Editing a nanobody against a Mesorhizobium RNA-binding protein

Target, an RNA-binding protein from Mesorhizobium (possibly one domain of it): MPFSRYNGVFEPADLELLQRVFNQLCYERRLAQKDREQREDLATQIIREFNSGTTDEADLLQAFSRRHRRA

Starting nanobody (VHH): QLQLQESGPGLVKPSETLSLTCTVSGGSISSGYAILSWIRQPPGKGLEWIGHIFPSGSTYYNPSLENRVTISVDTSKNQFSLKLSSVTAADTAVYYCARISLGDSGSGPSYYRGQGTLVTVSS

Co-folded model of the target and the binder:
């Protein structure tokens, strides 16, 4: 993760975007609230990807599609 | 509602270990899908991410610091901590703790950061 882009500040719109991406991916991957470890890992990966410079909602969703999961 | 407060010595000698604790009040550090972070800002420079920990204990560290950094969490005390070993003058900075959380269905995300504490590394 390129730390030089992380400034430690999240705008309210960023938080809402991250939440929408998280909710959609949990739905697509069939992760229920009981799947806590998997949901925690996903939340971590989404925030890391956002901090690396992928800040568009569609691009974030695409980065975590089954075809691109290994990246 | 949630408040984060950094605590620890403001002066640390070279070669020693910098040790800070972040205390979370006004709610549980484990609620939602929380990420508990340490960030620092050296004088006149930008923010540098140090690392983060989940309440479950899983850690992620900035590669430039990972050989010297340990982050830990104690959910029963609602606290998480930073230890940075073998400090030099380059480690002088304002240190911040932060918590970002994504919520479950029906709850929203949150982000909180402490006001920061200056740690000076000096003889």
């Amino acid at each position: 993760m390129p730390f030089s882009r992380y400034n430690g500040v999240f705008e309210p719109a960023d938080l809402e975007l991250l939440q929408r991406v998280f909710n959609q991916l949990c739905y697509e991957r069939r992760l229920a609230q009981k799947d806590r470890e998997q949901r925690e890992d996903l939340a971590t990966q989404i925030i890391r990807e956002f901090n690396s410079g992928t800040t568009d909602e569609a691009d974030l969703l695409q980065a975590f599609s089954r075809r691109h999961r290994r990246a | 509602q949630l408040q984060l407060q950094e605590s620890g010595p403001g002066l640390v000698k070279p070669s020693e270990t910098l040790s800070l604790t972040c205390t979370v009040s006004g709610g549980s550090i484990s609620s939602g899908y929380a990420i508990l972070s340490w960030i620092r800002q050296p004088p006149g420079k930008g923010l540098e991410w140090i690392g983060h920990i989940f309440p479950s204990g899983s850690t992620y560290y900035n590669p430039s610091l990972e050989n010297r950094v340990t982050i830990s969490v104690d959910t029963s005390k609602n606290q998480f901590s930073l230890k940075l070993s073998s400090v030099t003058a380059a480690d002088t900075a304002v240190y911040y703790c932060a918590r970002i959380s994504l919520g479950d269905s029906g709850s929203g995300p949150s982000y909180y950061r402490g006001q920061g504490t200056l740690v000076t590394v000096s003889s």

The site was mostly helical. The binder's CDR3 covered target L15, L18, Q19 and F22 and reached loop residues F10 and Q33. CDR1 met target F22, R39, E40 and I47, while CDR2 rested on target T44 and R48. Residues are numbered sequentially along each chain, without an antibody scheme.

All structures and changes in binding were computed, and none was measured. Each mutant was built from and compared with the best design so far, called the parent. Every edit was in the binder.

1. P109->I with Y111->L greatly reduced predicted binding. In the parent, both CDR3 rings lay against target L15, with P109 also meeting target E16 and Q19, and Y111 meeting target F10. The mutant could not be placed reliably. Losing proline's rigidity may have unsettled the loop, but the edits were not separated.

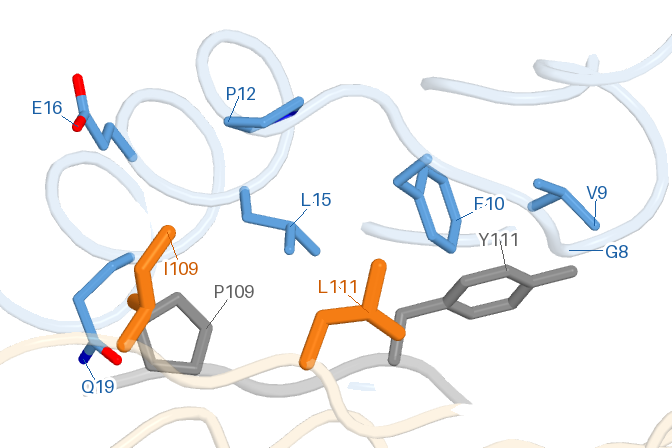
P109->I and Y111->L near target F10, L15, E16 and Q19, with old side chains gray, new ones orange and target residues blue. Dashes in these pictures mark polar contacts in a single prediction; the text counts only contacts that most of the models share.

2. L102->N with G103->H was predicted to destabilize the complex severely. In CDR3, L102 had nestled among target L18, Q19, F22 and A43, and the G103 backbone had hydrogen-bonded to target Q19. No dependable pose emerged, plausibly because polar asparagine suited that largely nonpolar patch poorly.

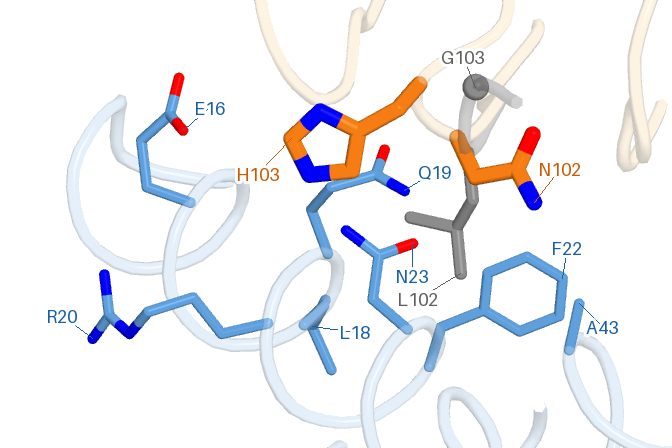
L102->N and G103->H, laid onto the parent's pose, near target L18, Q19, F22 and A43.

3. L102->G with P109->R sharply reduced predicted binding, leaving the binder's position uncertain. Glycine removed the side chain that had covered target L18 and F22, and arginine put a long, charged group where proline had met target L15. Either could have been costly.

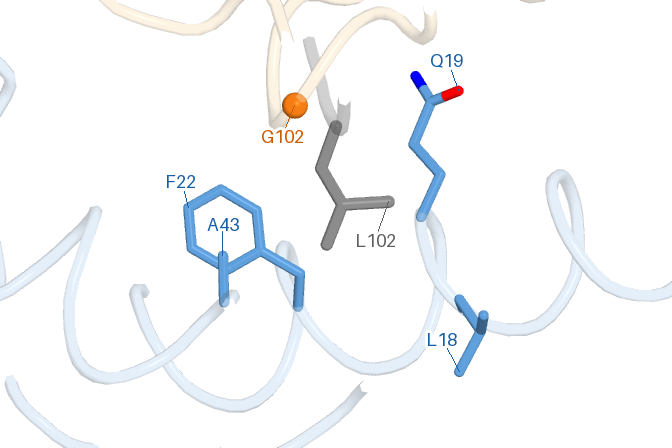
L102->G beside target L18, Q19, F22 and A43.

4. Y33->A with I35->V, both in CDR1, reduced predicted binding. Y33 had pressed against target F22, R39 and E40 and hydrogen-bonded to R39, whereas alanine only grazed target F22 and A43. Valine preserved the contact with target I47, so the missing tyrosine was the likelier cause. Elsewhere, binder H52 gained target F10 and binder W49 left target Y6.

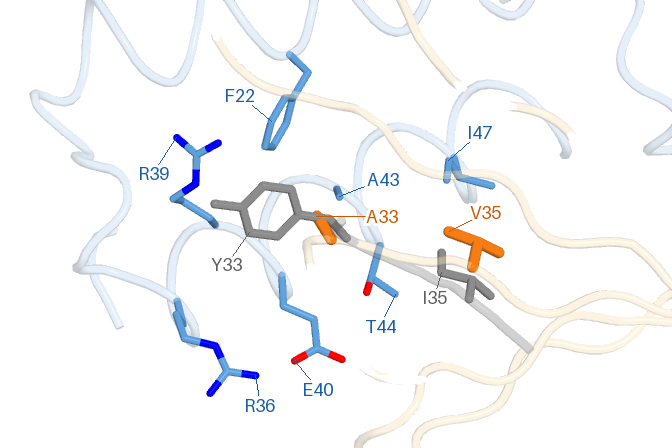
Y33->A and I35->V near target F22, R39, E40 and I47.

5. Y33->S with L102->K was predicted to destabilize the complex greatly, and gave no trustworthy pose. Both original side chains had contacted target F22. A small polar residue and a charged one probably made poor partners for that aromatic ring.

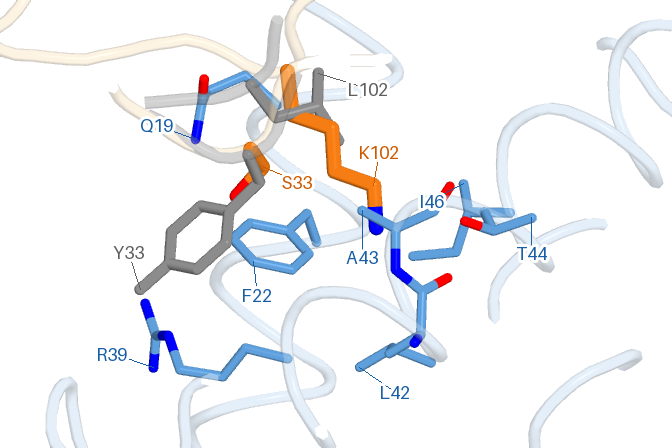
Y33->S and L102->K, laid onto the parent's pose, near target Q19, F22, R39 and A43.

6. With G103->M and P109->M, predicted binding was much reduced. Both parent residues had met target Q19, glycine through its backbone and proline through packing. The mutant had no reliable pose to explain the loss, though replacing glycine and proline together could have altered CDR3's shape.

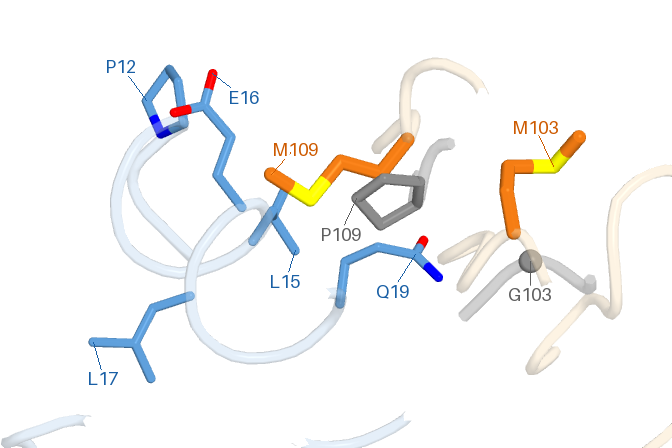
G103->M and P109->M near target L15, E16 and Q19.

7. F54->E with G103->L left predicted binding essentially unchanged, and the parent was retained. In CDR2, E54 kept phenylalanine's contact with target T44 and added a salt bridge to target R48. The pose shifted, and position 103 traded its bond to target Q19 for packing against target F22, R39, E40 and A43. Binder Y33 lost its hold on target F22 and R39, so gains and losses may have cancelled.

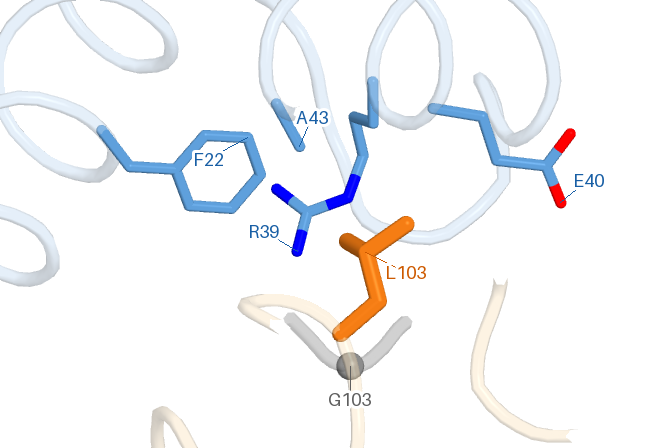
G103->L near target F22, R39, E40 and A43, with the parent laid onto the new pose.

8. I35->A with G103->Q improved predicted binding, and this mutant became the parent. Alanine still reached target I47, and glutamine kept the backbone hydrogen bond to target Q19. Binder D104 gained a salt bridge to target R39, while binder W49 lost target Y6. The new charge pair may explain the gain, but neither edit could be credited alone.

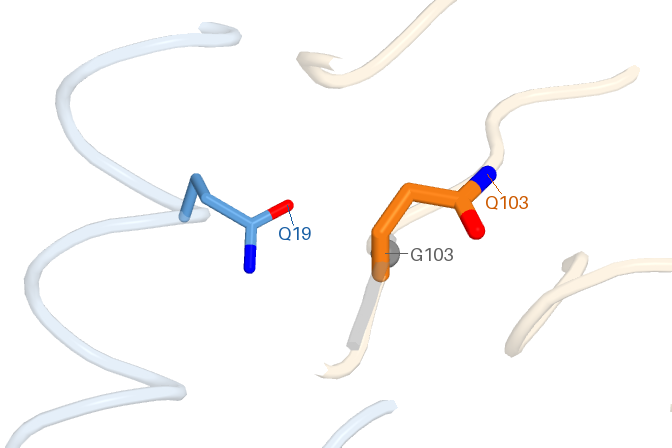
G103->Q beside target Q19.

9. S110->T with Y111->L was predicted to stabilize the complex, and both edits were carried forward. Position 110 only brushed target L15 before and after. Leucine kept target L15 but gave up tyrosine's packing on target F10 and hydrogen bond to the target G8 backbone. Binder H52 now met target G8 and F10, and framework I39 met target V9, although binder Y60 left target T44. The smaller side chain perhaps let the target loop settle closer. This also cast suspicion on P109->I in mutant 1.

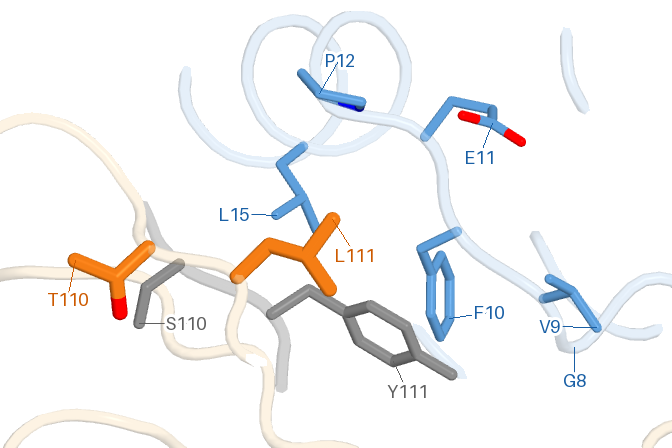
S110->T and Y111->L near target G8, V9, F10 and L15.

10. Q103->G with L111->Y reduced predicted binding. The backbone bond to target Q19 persisted, and tyrosine recovered target G8 and F10, but binder H52 lost those same residues. Tyrosine thus seemed to compete with H52 for the loop, although removing glutamine may also have mattered.

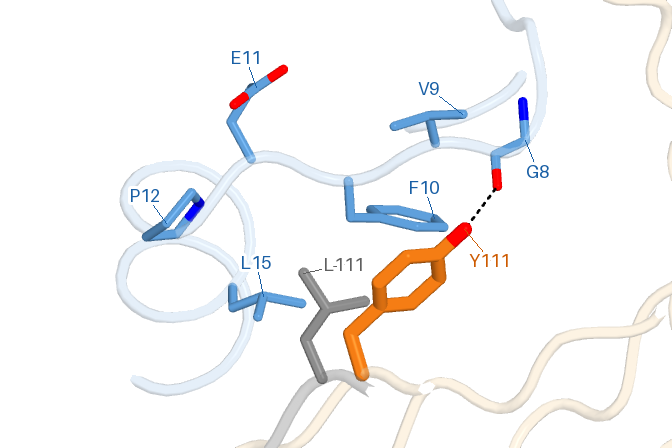
L111->Y near target G8, F10 and L15.

11. D104->E with S105->N, in CDR3, strongly reduced predicted binding. Glutamate kept aspartate's packing on target Q33 and added a hydrogen bond there, but lost the salt bridge to target R39. Asparagine dropped serine's hydrogen bond to target Q33, and binder H52 left target G8. Conserving charge was not enough, perhaps because the longer acid misplaced its carboxylate.

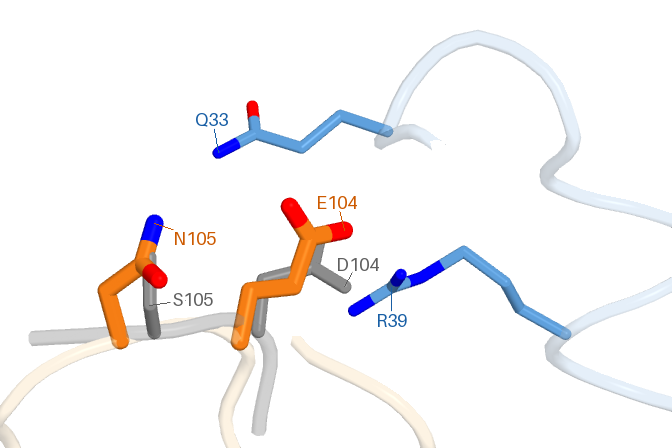
D104->E and S105->N beside target Q33 and R39.

12. G32->L with A35->F was predicted to destabilize the complex heavily, and no credible pose was found. The G32 backbone had hydrogen-bonded to target R36, and A35 had touched target I47. Leucine may have distorted CDR1, or phenylalanine may have overfilled a space that had accepted smaller aliphatic residues.

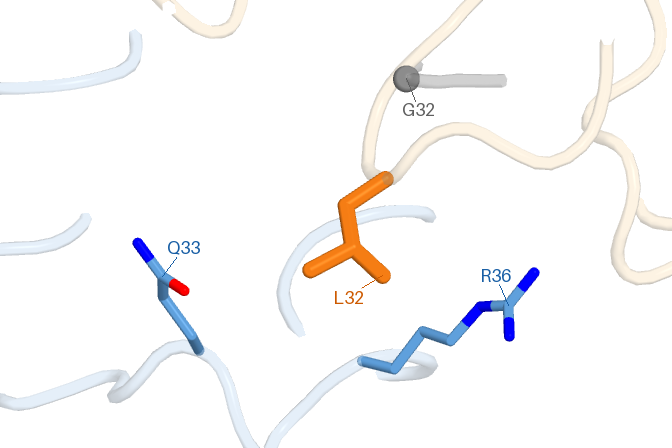
G32->L near target Q33 and R36.

13. S30->I with G108->P improved predicted binding, giving a new parent. Before and after, position 30 only skimmed target R36, and position 108 target Q19, so the contacts did not explain the gain. Proline might have stiffened CDR3 in a useful shape.

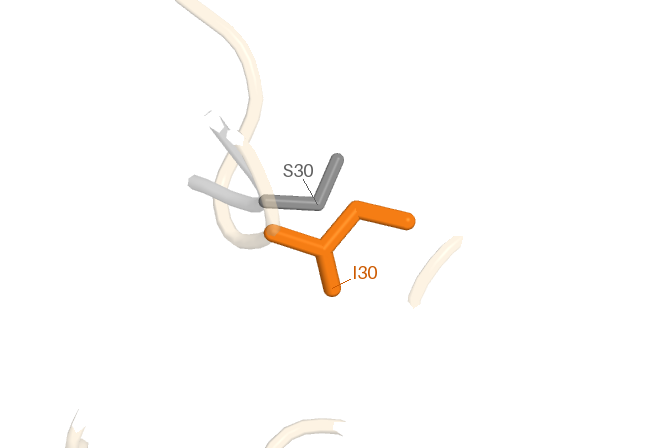
S30->I, with no target residue close enough to be drawn.

14. After Y60->N and L102->I, predicted binding was reduced. In CDR2, Y60 had lain against target R48 and N51, which asparagine scarcely reached. Isoleucine kept leucine's contacts and added target A43. Binder H52 lost target G8 and a hydrogen bond to target N51, and new contacts, including a hydrogen bond from binder S58 to target R48, apparently did not compensate. Losing the ring was a plausible cause, though isoleucine's branching could also have hurt.

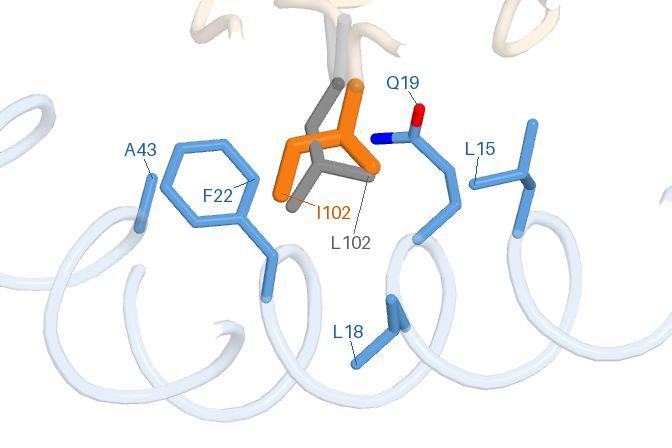
L102->I among target L18, Q19, F22 and A43.

15. Y33->F with L111->Y greatly reduced predicted binding. Phenylalanine retained most of the packing but, lacking the hydroxyl, lost the hydrogen bonds to target R36 and R39. Y111 again engaged target G8 and F10, while binder H52 lost target G8 and binder Y60 lost target N51. The drop exceeded that of mutant 10, which shared L111->Y, suggesting that the Y33 hydroxyl mattered.

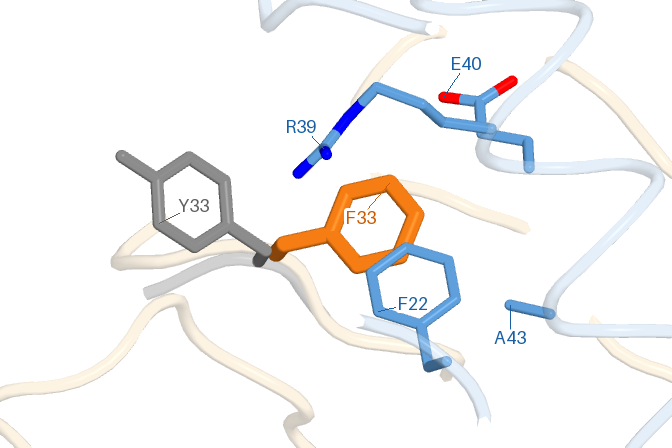
Y33->F near target F22, R39, E40 and A43, with the parent laid onto the new pose.

16. Y33->D with S105->R was predicted to destabilize the complex severely, with no convincing placement. Aspartate could in principle pair with the target arginines but probably could not replace tyrosine's packing on target F22 and A43. S105 had lightly touched target N23, Q33 and R39, and arginine there risked repelling R39.

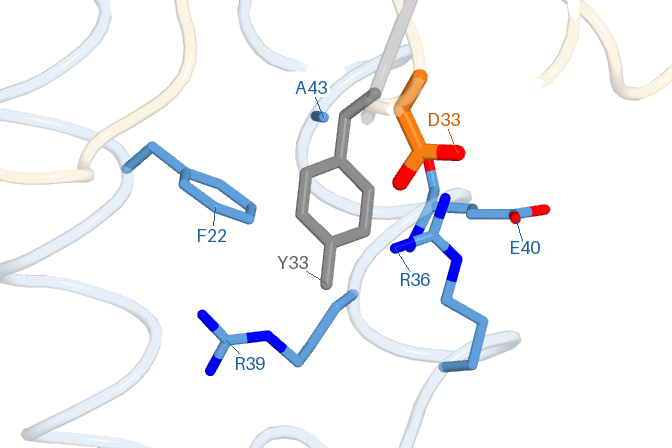
Y33->D, laid onto the parent's pose, near target F22, R36, R39 and E40.

17. Y33->I with L102->I cut predicted binding sharply and left the pose unresolved. Both parent residues had contacted target F22, and isoleucine could not reproduce tyrosine's hydrogen bonds to target R36 and R39. Since mutant 14 had held a pose with I102, the edit at position 33 was the stronger suspect.

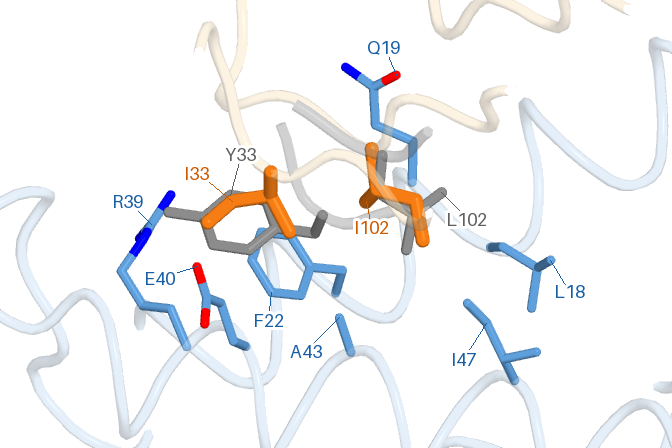
Y33->I and L102->I near target L18, F22, R39 and A43.

The best design was mutant 13, whose predicted binding was greatly improved over the start, with a confidently modelled interface. It carried S30->I, I35->A, G103->Q, G108->P, S110->T and Y111->L.

Final sequence: QLQLQESGPGLVKPSETLSLTCTVSGGSIISGYAALSWIRQPPGKGLEWIGHIFPSGSTYYNPSLENRVTISVDTSKNQFSLKLSSVTAADTAVYYCARISLQDSGSPPTLYRGQGTLVTVSS

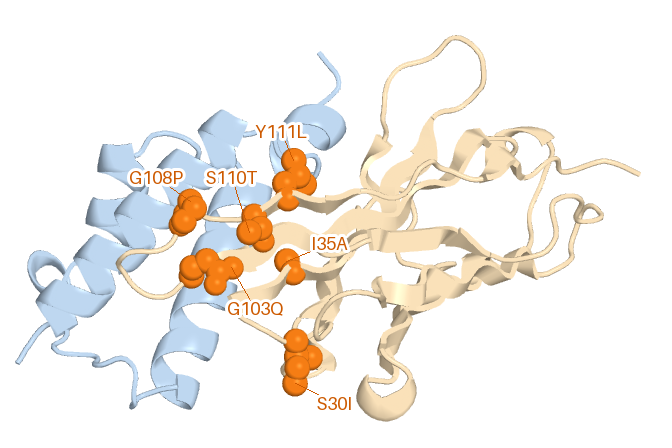
The final complex, with the target pale blue, the binder pale orange and side chains that differ from the start as orange spheres.

Against this target, the predictions favored tyrosine at binder position 33, its ring against target F22 and its hydroxyl available to target R36 and R39. In CDR3 they favored leucine at 102 for target L18 and F22, a backbone hydrogen bond from Q103 to target Q19, and aspartate at 104 for target R39. Binder I100, P109 and L111 covered target L15, while binder F54 and Y60 supplied aromatic surfaces around target R48. The preferred designs had alanine at 35 and leucine at 111, the latter apparently leaving the target's G8 to F10 loop open to binder H52 and the framework. Binder I30, P108 and T110 accompanied gains with little direct contact.

Because edits came in pairs, these preferences remain inferences. The predictions argued against replacing binder Y33 or P109, putting glycine or a polar residue at 102, adding bulk at 32 and 35 together, and lengthening the side chains at 104 and 105 together.